Engineer: This site on a Novacetimonas restriction endonuclease asks a nanobody to cover hydrophobic strands while accommodating a charged helix beside them.

The target is: MGEKRKQTSSKTEVHNEPAIEVKSNKVTLTVLNDTIRKKESVGAELIAIVSTQGFTKPAREEAKKRNISVAVIPEAVIIEHRKDREKDKK

The starting nanobody is: EVQLVESGGGLVQTGGSLRLSCTASGSISSFNFVGWYRQVPGTQYELVAGITSRGRIRYEDSVKGRFTISRDNAKNTLYLQMNSLKPEDTGMYYCAGFNIRRRYFSWGQGTQVTVSS

Co-folded model of the target and the binder:
């Protein structure tokens, strides 16, 4: 006798693939919402967004509401990553 | 996924010093960027200091000259030496790491720093 309220009461459905997005420009509310839409359209759920230029206050507030982690990292991180990838081609 | 655990926070008077430690469960050098963030209640995290995989160091302007970040790859530990502390340095301090290739951003649970006047 199978009774499975587990799936109806605890969302056991597999979520879209978790996604982290990196932006080299300032993240506004429009940019955040557009990023969310684009990730969902390809079967991903945006769980974190990282910017080298920062976030506007509305974007930070919307990310918090949606449980999307935000962080600012130095641009040098992206530059070093590109250089490391160029070396790996050899 | 590499986990991060902070320690070393506490209560200190203005002008005092604290040293924060962040121990990684794996190779801390695997992060493209690892650093310290702090959160003033009701706001998002702000970068305080960080180190890239190539060793490039960045500081927030307000802490430059007072805080020193360092990394010990053999012990998989990141440090933040905080000198000349001010009340505005009060906050929850998080160690965080970012791995571009593996697409993850790890946070510790935080350590509280409180600077009294």
């Amino acid at each position: 006798m199978g009774e499975k309220r587990k799936q109806t009461s605890s969302k056991t459905e597999v979520h879209n693939e978790p996604a982290i997005e990196v932006k080299s420009n300032k993240v506004t509310l429009t940019v955040l919402n557009d990023t969310i839409r684009k990730k969902e359209s390809v079967g991903a759920e945006l769980i974190a967004i990282v910017s080298t230029q920062g976030f506007t206050k509305p974007a930070r507030e919307e990310a918090k509401k949606r449980n999307i982690s935000v962080a600012v990292i130095p641009e040098a991180v992206i530059i070093e990553h590109r250089k490391d990838r160029e070396k790996d081609k050899k | 996924e590499v986990q991060l655990v902070e320690s070393g926070g506490g209560l200190v008077q203005t002008g005092g010093s604290l040293r924060l430690s962040c121990t990684a469960s794996g190779s801390i050098s695997s992060f493209n960027f690892v650093g310290w963030y702090r959160q003033v209640p009701g706001t998002q995290y702000e970068l305080v200091a960080g180190i890239t995989s190539r060793g490039r160091i960045r500081y927030e302007d307000s802490v430059k000259g007072r805080f020193t970040i360092s990394r010990d790859n053999a012990k998989n530990t990141l440090y933040l030496q905080m000198n000349s502390l001010k009340p505005e340095d009060t906050g929850m301090y998080y160690c965080a790491g970012f791995n571009i290739r593996r697409r993850y951003f790890s946070w510790g649970q935080g350590t509280q720093v409180t600077v009294s006047s």

Analyst: Every structure and outcome here is computed, with no binding measured. Numbering runs sequentially along each chain rather than by an antibody scheme. Initially, binder F33, F98 and F105 cover nonpolar target residues, framework Y37 hydrogen-bonds to the backbone of target V72, and CDR2 faces target E80 and D84.

Engineer: What does N32I do in CDR1?

Analyst: It ranks far below the start. Binder N32 only grazes target V77 and H81, yet with isoleucine the nanobody has no reliable placement. Such light contacts don't explain the loss.

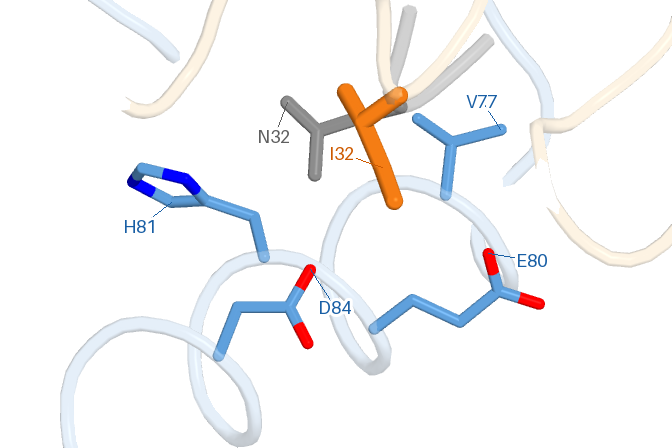
N32I near target V77, E80, H81 and D84, with the old side chain gray, the new one orange and target residues blue. Dashes in these pictures mark polar contacts in a single prediction; the discussion ignores those that don't recur across predictions.

Engineer: And N32R?

Analyst: That ranks lower than the start. Arginine is long and charged where asparagine was compact and neutral, but the pose is too uncertain to show what it meets.

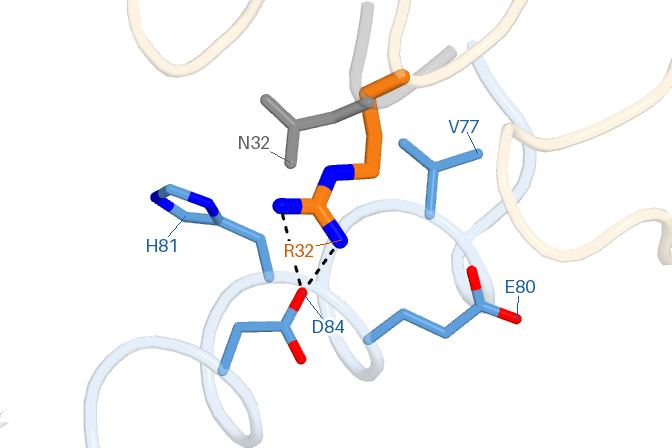
N32R beside target V77, E80, H81 and D84.

Engineer: How about S53G/Y104L, in CDR2 and CDR3?

Analyst: The pair comes out ahead in the prediction and becomes the baseline. Binder position 53 goes from brushing target E80 and D84 to brushing only E80, while 104 stays marginal against target I20. Binder R56 gains a salt bridge to E80. Glycine may let the loop adjust, but neither change can take sole credit.

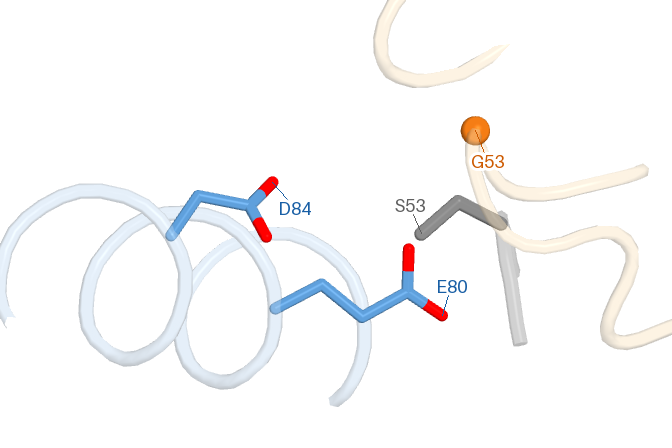
S53G with target E80 and D84.

Engineer: What follows from I100T/R103Y in CDR3?

Analyst: A large predicted loss. In the baseline, binder I100 rests against target H81 and R103 skims target P18 and I20; the variant has no dependable pose. Either the more polar threonine or the bulky ring could be responsible.

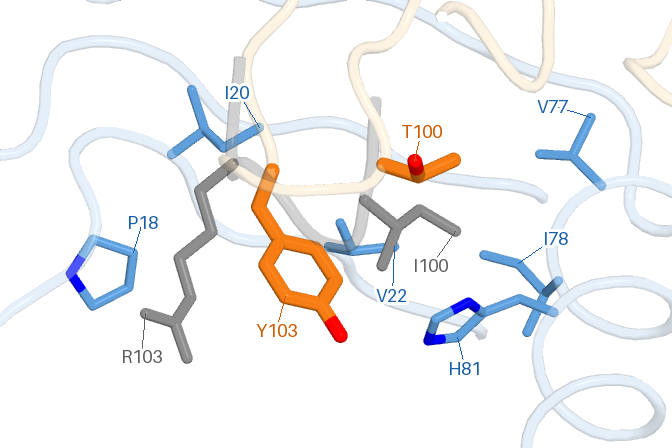
I100T/R103Y laid onto the earlier pose, near target P18, I20, V22 and H81.

Engineer: What about I100L alone?

Analyst: It ranks about level, so the baseline keeps isoleucine. Leucine preserves the contact with target H81, as suits a similarly sized hydrophobe, and binder F98 picks up target A71.

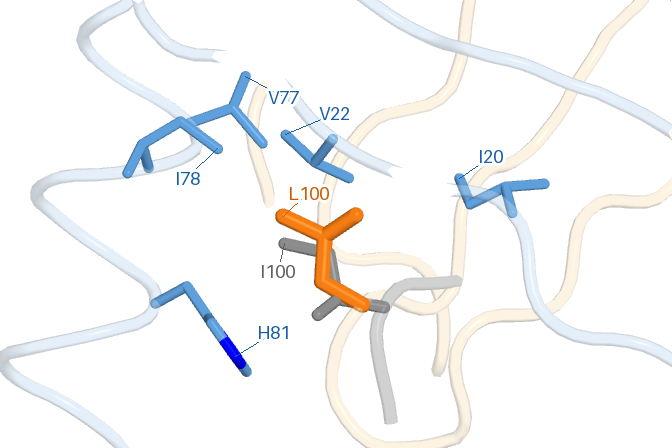
I100L among target I20, V22, V77, I78 and H81.

Engineer: And N32A/R54Y, across CDR1 and CDR2?

Analyst: Predicted affinity is much lower, with no trustworthy placement. Binder R54 had lain against target E80 and K83 and formed a salt bridge with target D84, which tyrosine cannot replace. That may matter, but the other N32 changes lost ground on their own, so the blame stays unassigned.

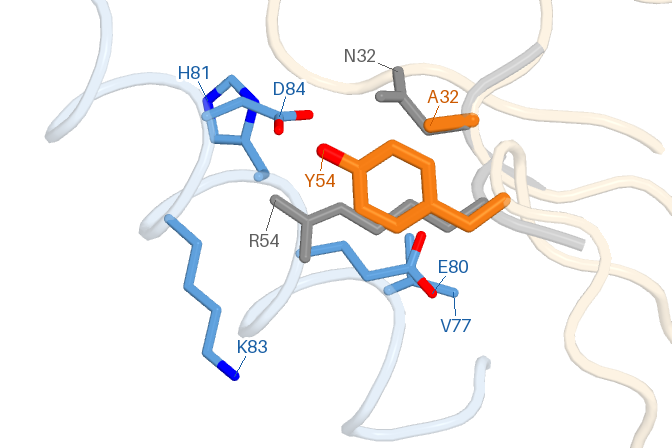
N32A/R54Y laid onto the earlier pose, with target V77, E80, H81, K83 and D84.

Engineer: F98Y adds a hydroxyl in CDR3. How does it fare?

Analyst: It ranks worse. Phenylalanine touches target V22, V50 and I73, whereas tyrosine keeps only V22. The nanobody shifts, making some new contacts but losing others, including binder Q44 against target R60. This nonpolar patch probably offers the hydroxyl little compensation for leaving water.

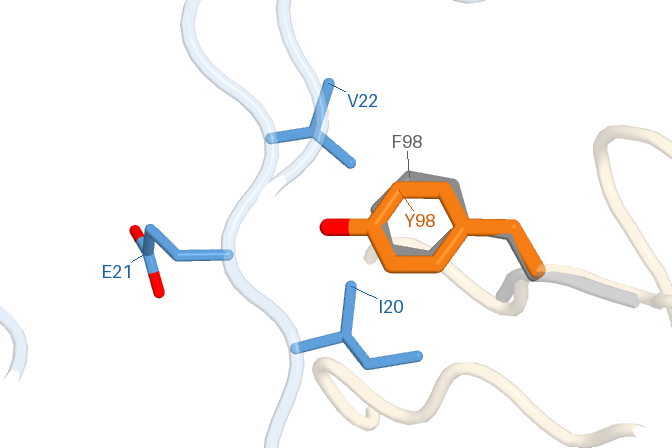
F98Y near target I20, E21 and V22, with the old binder laid onto the new pose.

Engineer: What happens with R103A, in the same loop?

Analyst: It ranks far higher and is carried forward. Arginine only skimmed target P18 and I20, while alanine sits against P18. The pose shifts: binder F98, R101 and F105 gain target V77, H81 and S69 respectively, though binder F33 leaves target I73 and T52 leaves V77. Removing a long, charged side chain plausibly lets the loop settle closer.

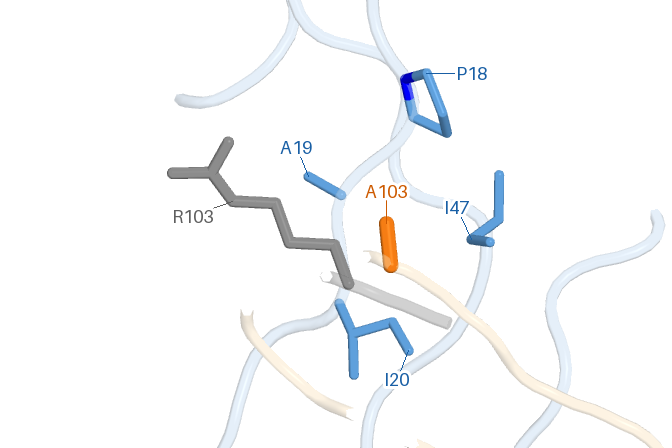
R103A with target P18, A19, I20 and I47.

Engineer: From that baseline, what does G53H/I100L give?

Analyst: No real difference in rank, and neither change is kept. Histidine, like glycine, hardly meets target E80. Leucine adds target I20 to V22 and H81, perhaps offsetting losses elsewhere, including binder R56's salt bridge and R101's contact with H81.

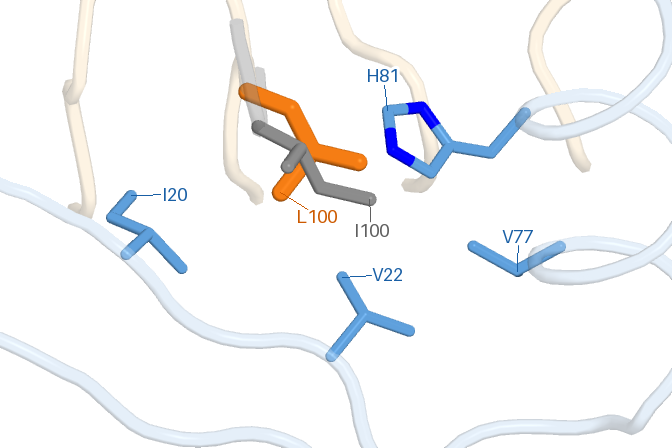
I100L beside target I20, V22, V77 and H81.

Engineer: And T52F in CDR2?

Analyst: It falls far behind in the prediction. Threonine fits against target A76 and E80 and hydrogen-bonds to E80. Phenylalanine yields no credible pose, likely because its ring is too large for this spot against the helix.

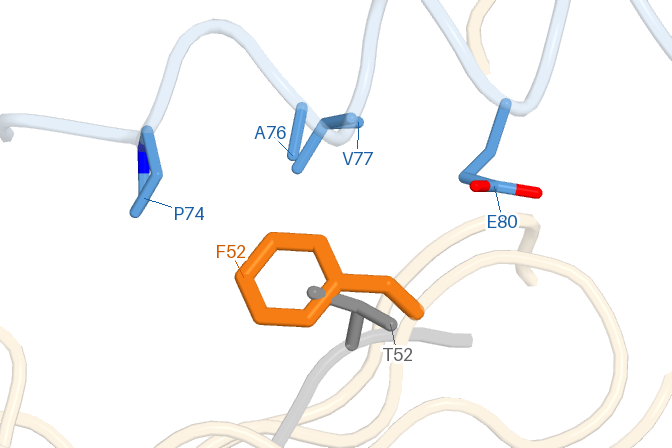
T52F with target P74, A76, V77 and E80.

Engineer: How does R56I/I100L compare?

Analyst: Predicted affinity is lower. Isoleucine gives up the salt bridge to target E80 and merely grazes E80 and A76; leucine again reaches target I20, and binder R101 leaves target H81. Since I100L was neutral earlier, R56I is the likelier cause, although the bridge has already vanished once without a net cost.

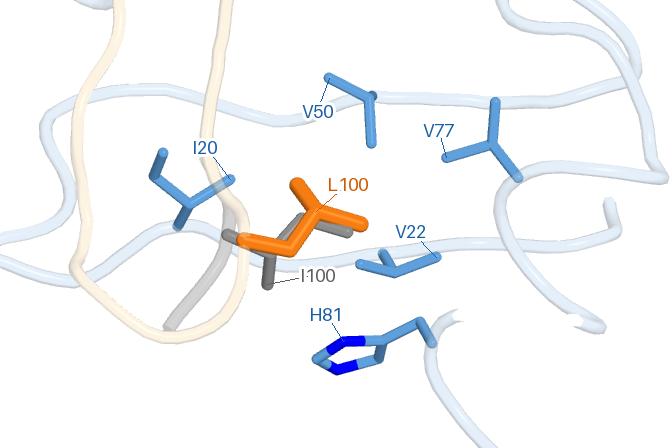
I100L among target I20, V22, V50, V77 and H81.

Engineer: What about R58W, also in CDR2?

Analyst: The ranking is essentially unchanged, and arginine stays. Both side chains lie against target P74, suggesting that the proline needs nonpolar surface more than charge. Binder R56's salt bridge disappears here too.

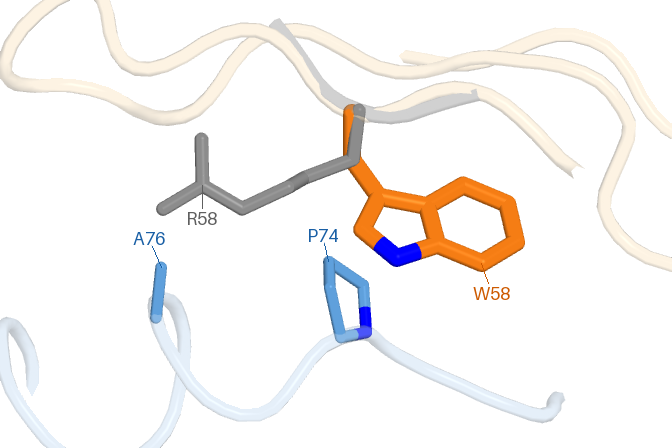
R58W beside target P74 and A76.

Engineer: What does L104F do in CDR3?

Analyst: It brings a predicted gain and joins the baseline. Either residue only brushes target I20, so direct contact doesn't explain it. The effect may be indirect: binder F33 regains target I73, F98 trades target I73 and V77 for A71, and F105 moves from A71 to target I47.

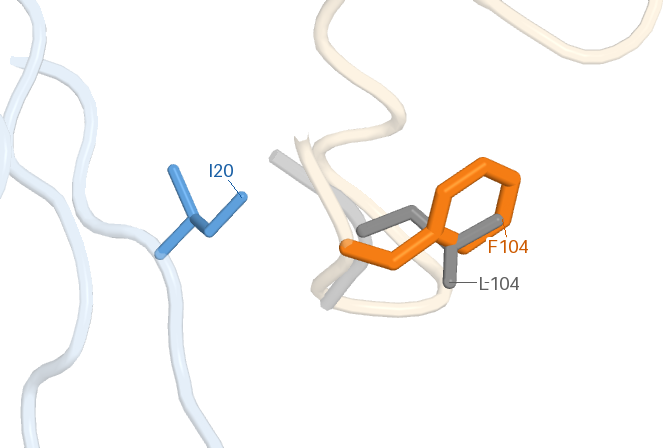
L104F near target I20.

Engineer: And F33V/R58K, in CDR1 and CDR2?

Analyst: That variant ranks much worse. Binder F33 covered target I73, P74 and V77, with R58 also on P74. In the shifted pose, valine meets target I20 instead, lysine hovers near target E17, P18 and A44, and binder Q44 loses its hydrogen bond to target R60. Losing the ring is a plausible cause, though it isn't isolated.

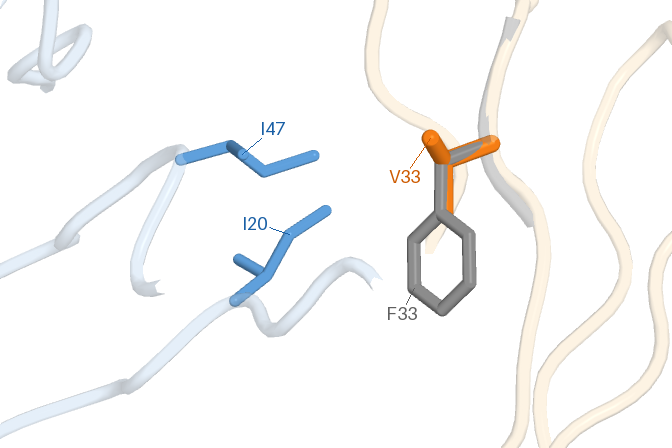
F33V near target I20 and I47, with the old binder laid onto the new pose.

Engineer: T52S removes a methyl group. What is the result?

Analyst: A predicted loss. Serine retains the hydrogen bond to target E80 but not the packing against A76 and E80, and binder L47 leaves target I73. The hydroxyl alone appears insufficient.

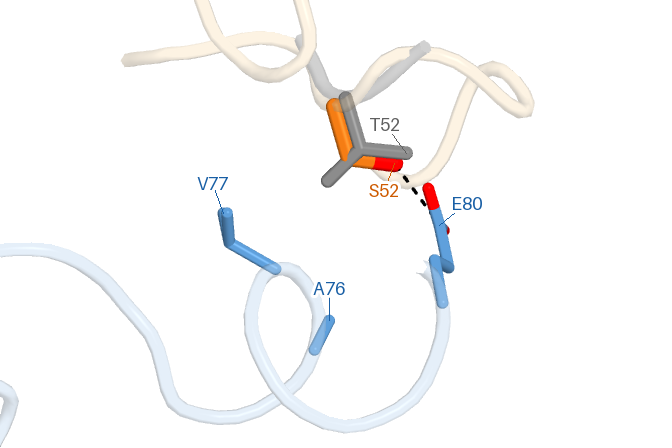
T52S with target A76, V77 and E80.

Engineer: How about T52V/R58Y?

Analyst: It roughly ties with the baseline and isn't adopted. Valine contacts target A76, V77 and E80, and tyrosine stays on target P74. Hydrogen bonds to E80 are lost from binder position 52 and the backbones of G53 and R54. Extra nonpolar packing may compensate.

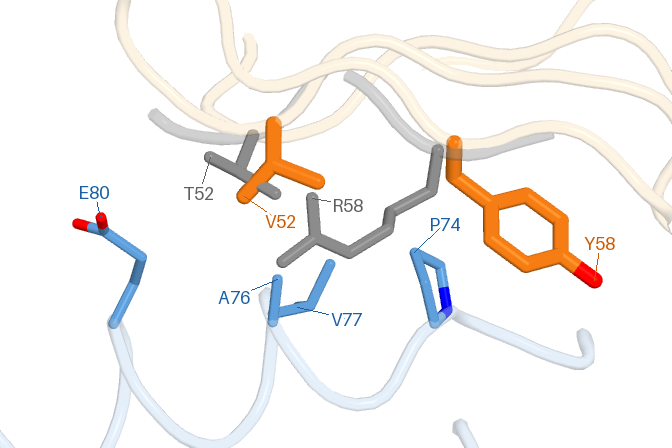
T52V/R58Y with target P74, A76, V77 and E80.

Engineer: And F33N/F98W?

Analyst: It ranks far lower, and no convincing pose emerges. Binder F33 had covered target I73, P74 and V77, and F98 target V50 and A71. One becomes small and polar, the other larger, and either could disrupt that hydrophobic fit.

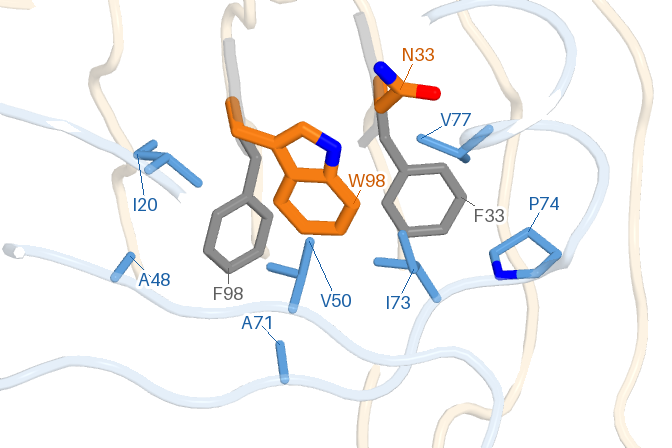
F33N/F98W laid onto the earlier pose, near target V50, A71, I73, P74 and V77.

Engineer: Which design is best overall?

Analyst: The one carrying S53G/R103A/Y104F, which ranks far above the start and has a confidently predicted interface.

Its sequence is: EVQLVESGGGLVQTGGSLRLSCTASGSISSFNFVGWYRQVPGTQYELVAGITGRGRIRYEDSVKGRFTISRDNAKNTLYLQMNSLKPEDTGMYYCAGFNIRRAFFSWGQGTQVTVSS

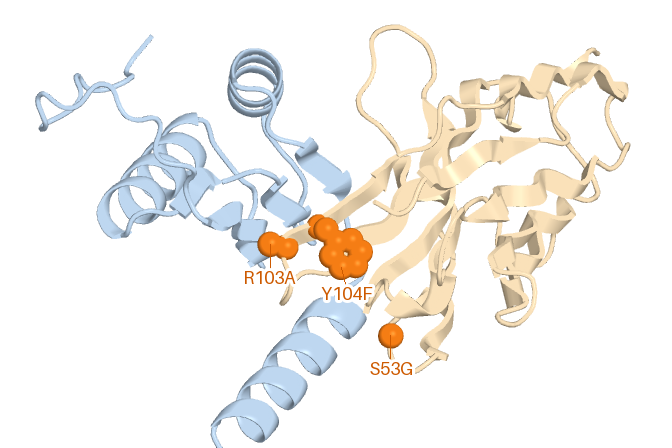
The final complex, with the target pale blue, the binder pale orange and side chains that differ from the start as orange spheres.

Engineer: So what does this target want from a binder?

Analyst: The predictions favor well-fitted nonpolar groups over the strands and adjoining surface: binder F33 on target I73, P74 and V77, F98 on target V50 and A71, and isoleucine or leucine at 100 against target I20, V22 and H81. They prefer alanine to arginine at binder 103, beside target P18 and A19, and phenylalanine to leucine at 104. Binder F105 and framework Y37, Q44, L47 and W107 also make contacts, but were never varied.

Along the helix, they favor a small branched residue at binder 52, with R54, R56 and R101 pairing with target D84, E80 and D88, though no bridge's value is isolated. Binder 58 accepts arginine or an aromatic ring over target P74. They disfavor replacing binder N32, adding a hydroxyl at 98, and putting either a bulky ring or serine at 52. Giving up F33 also looks risky, although that evidence comes only from paired changes.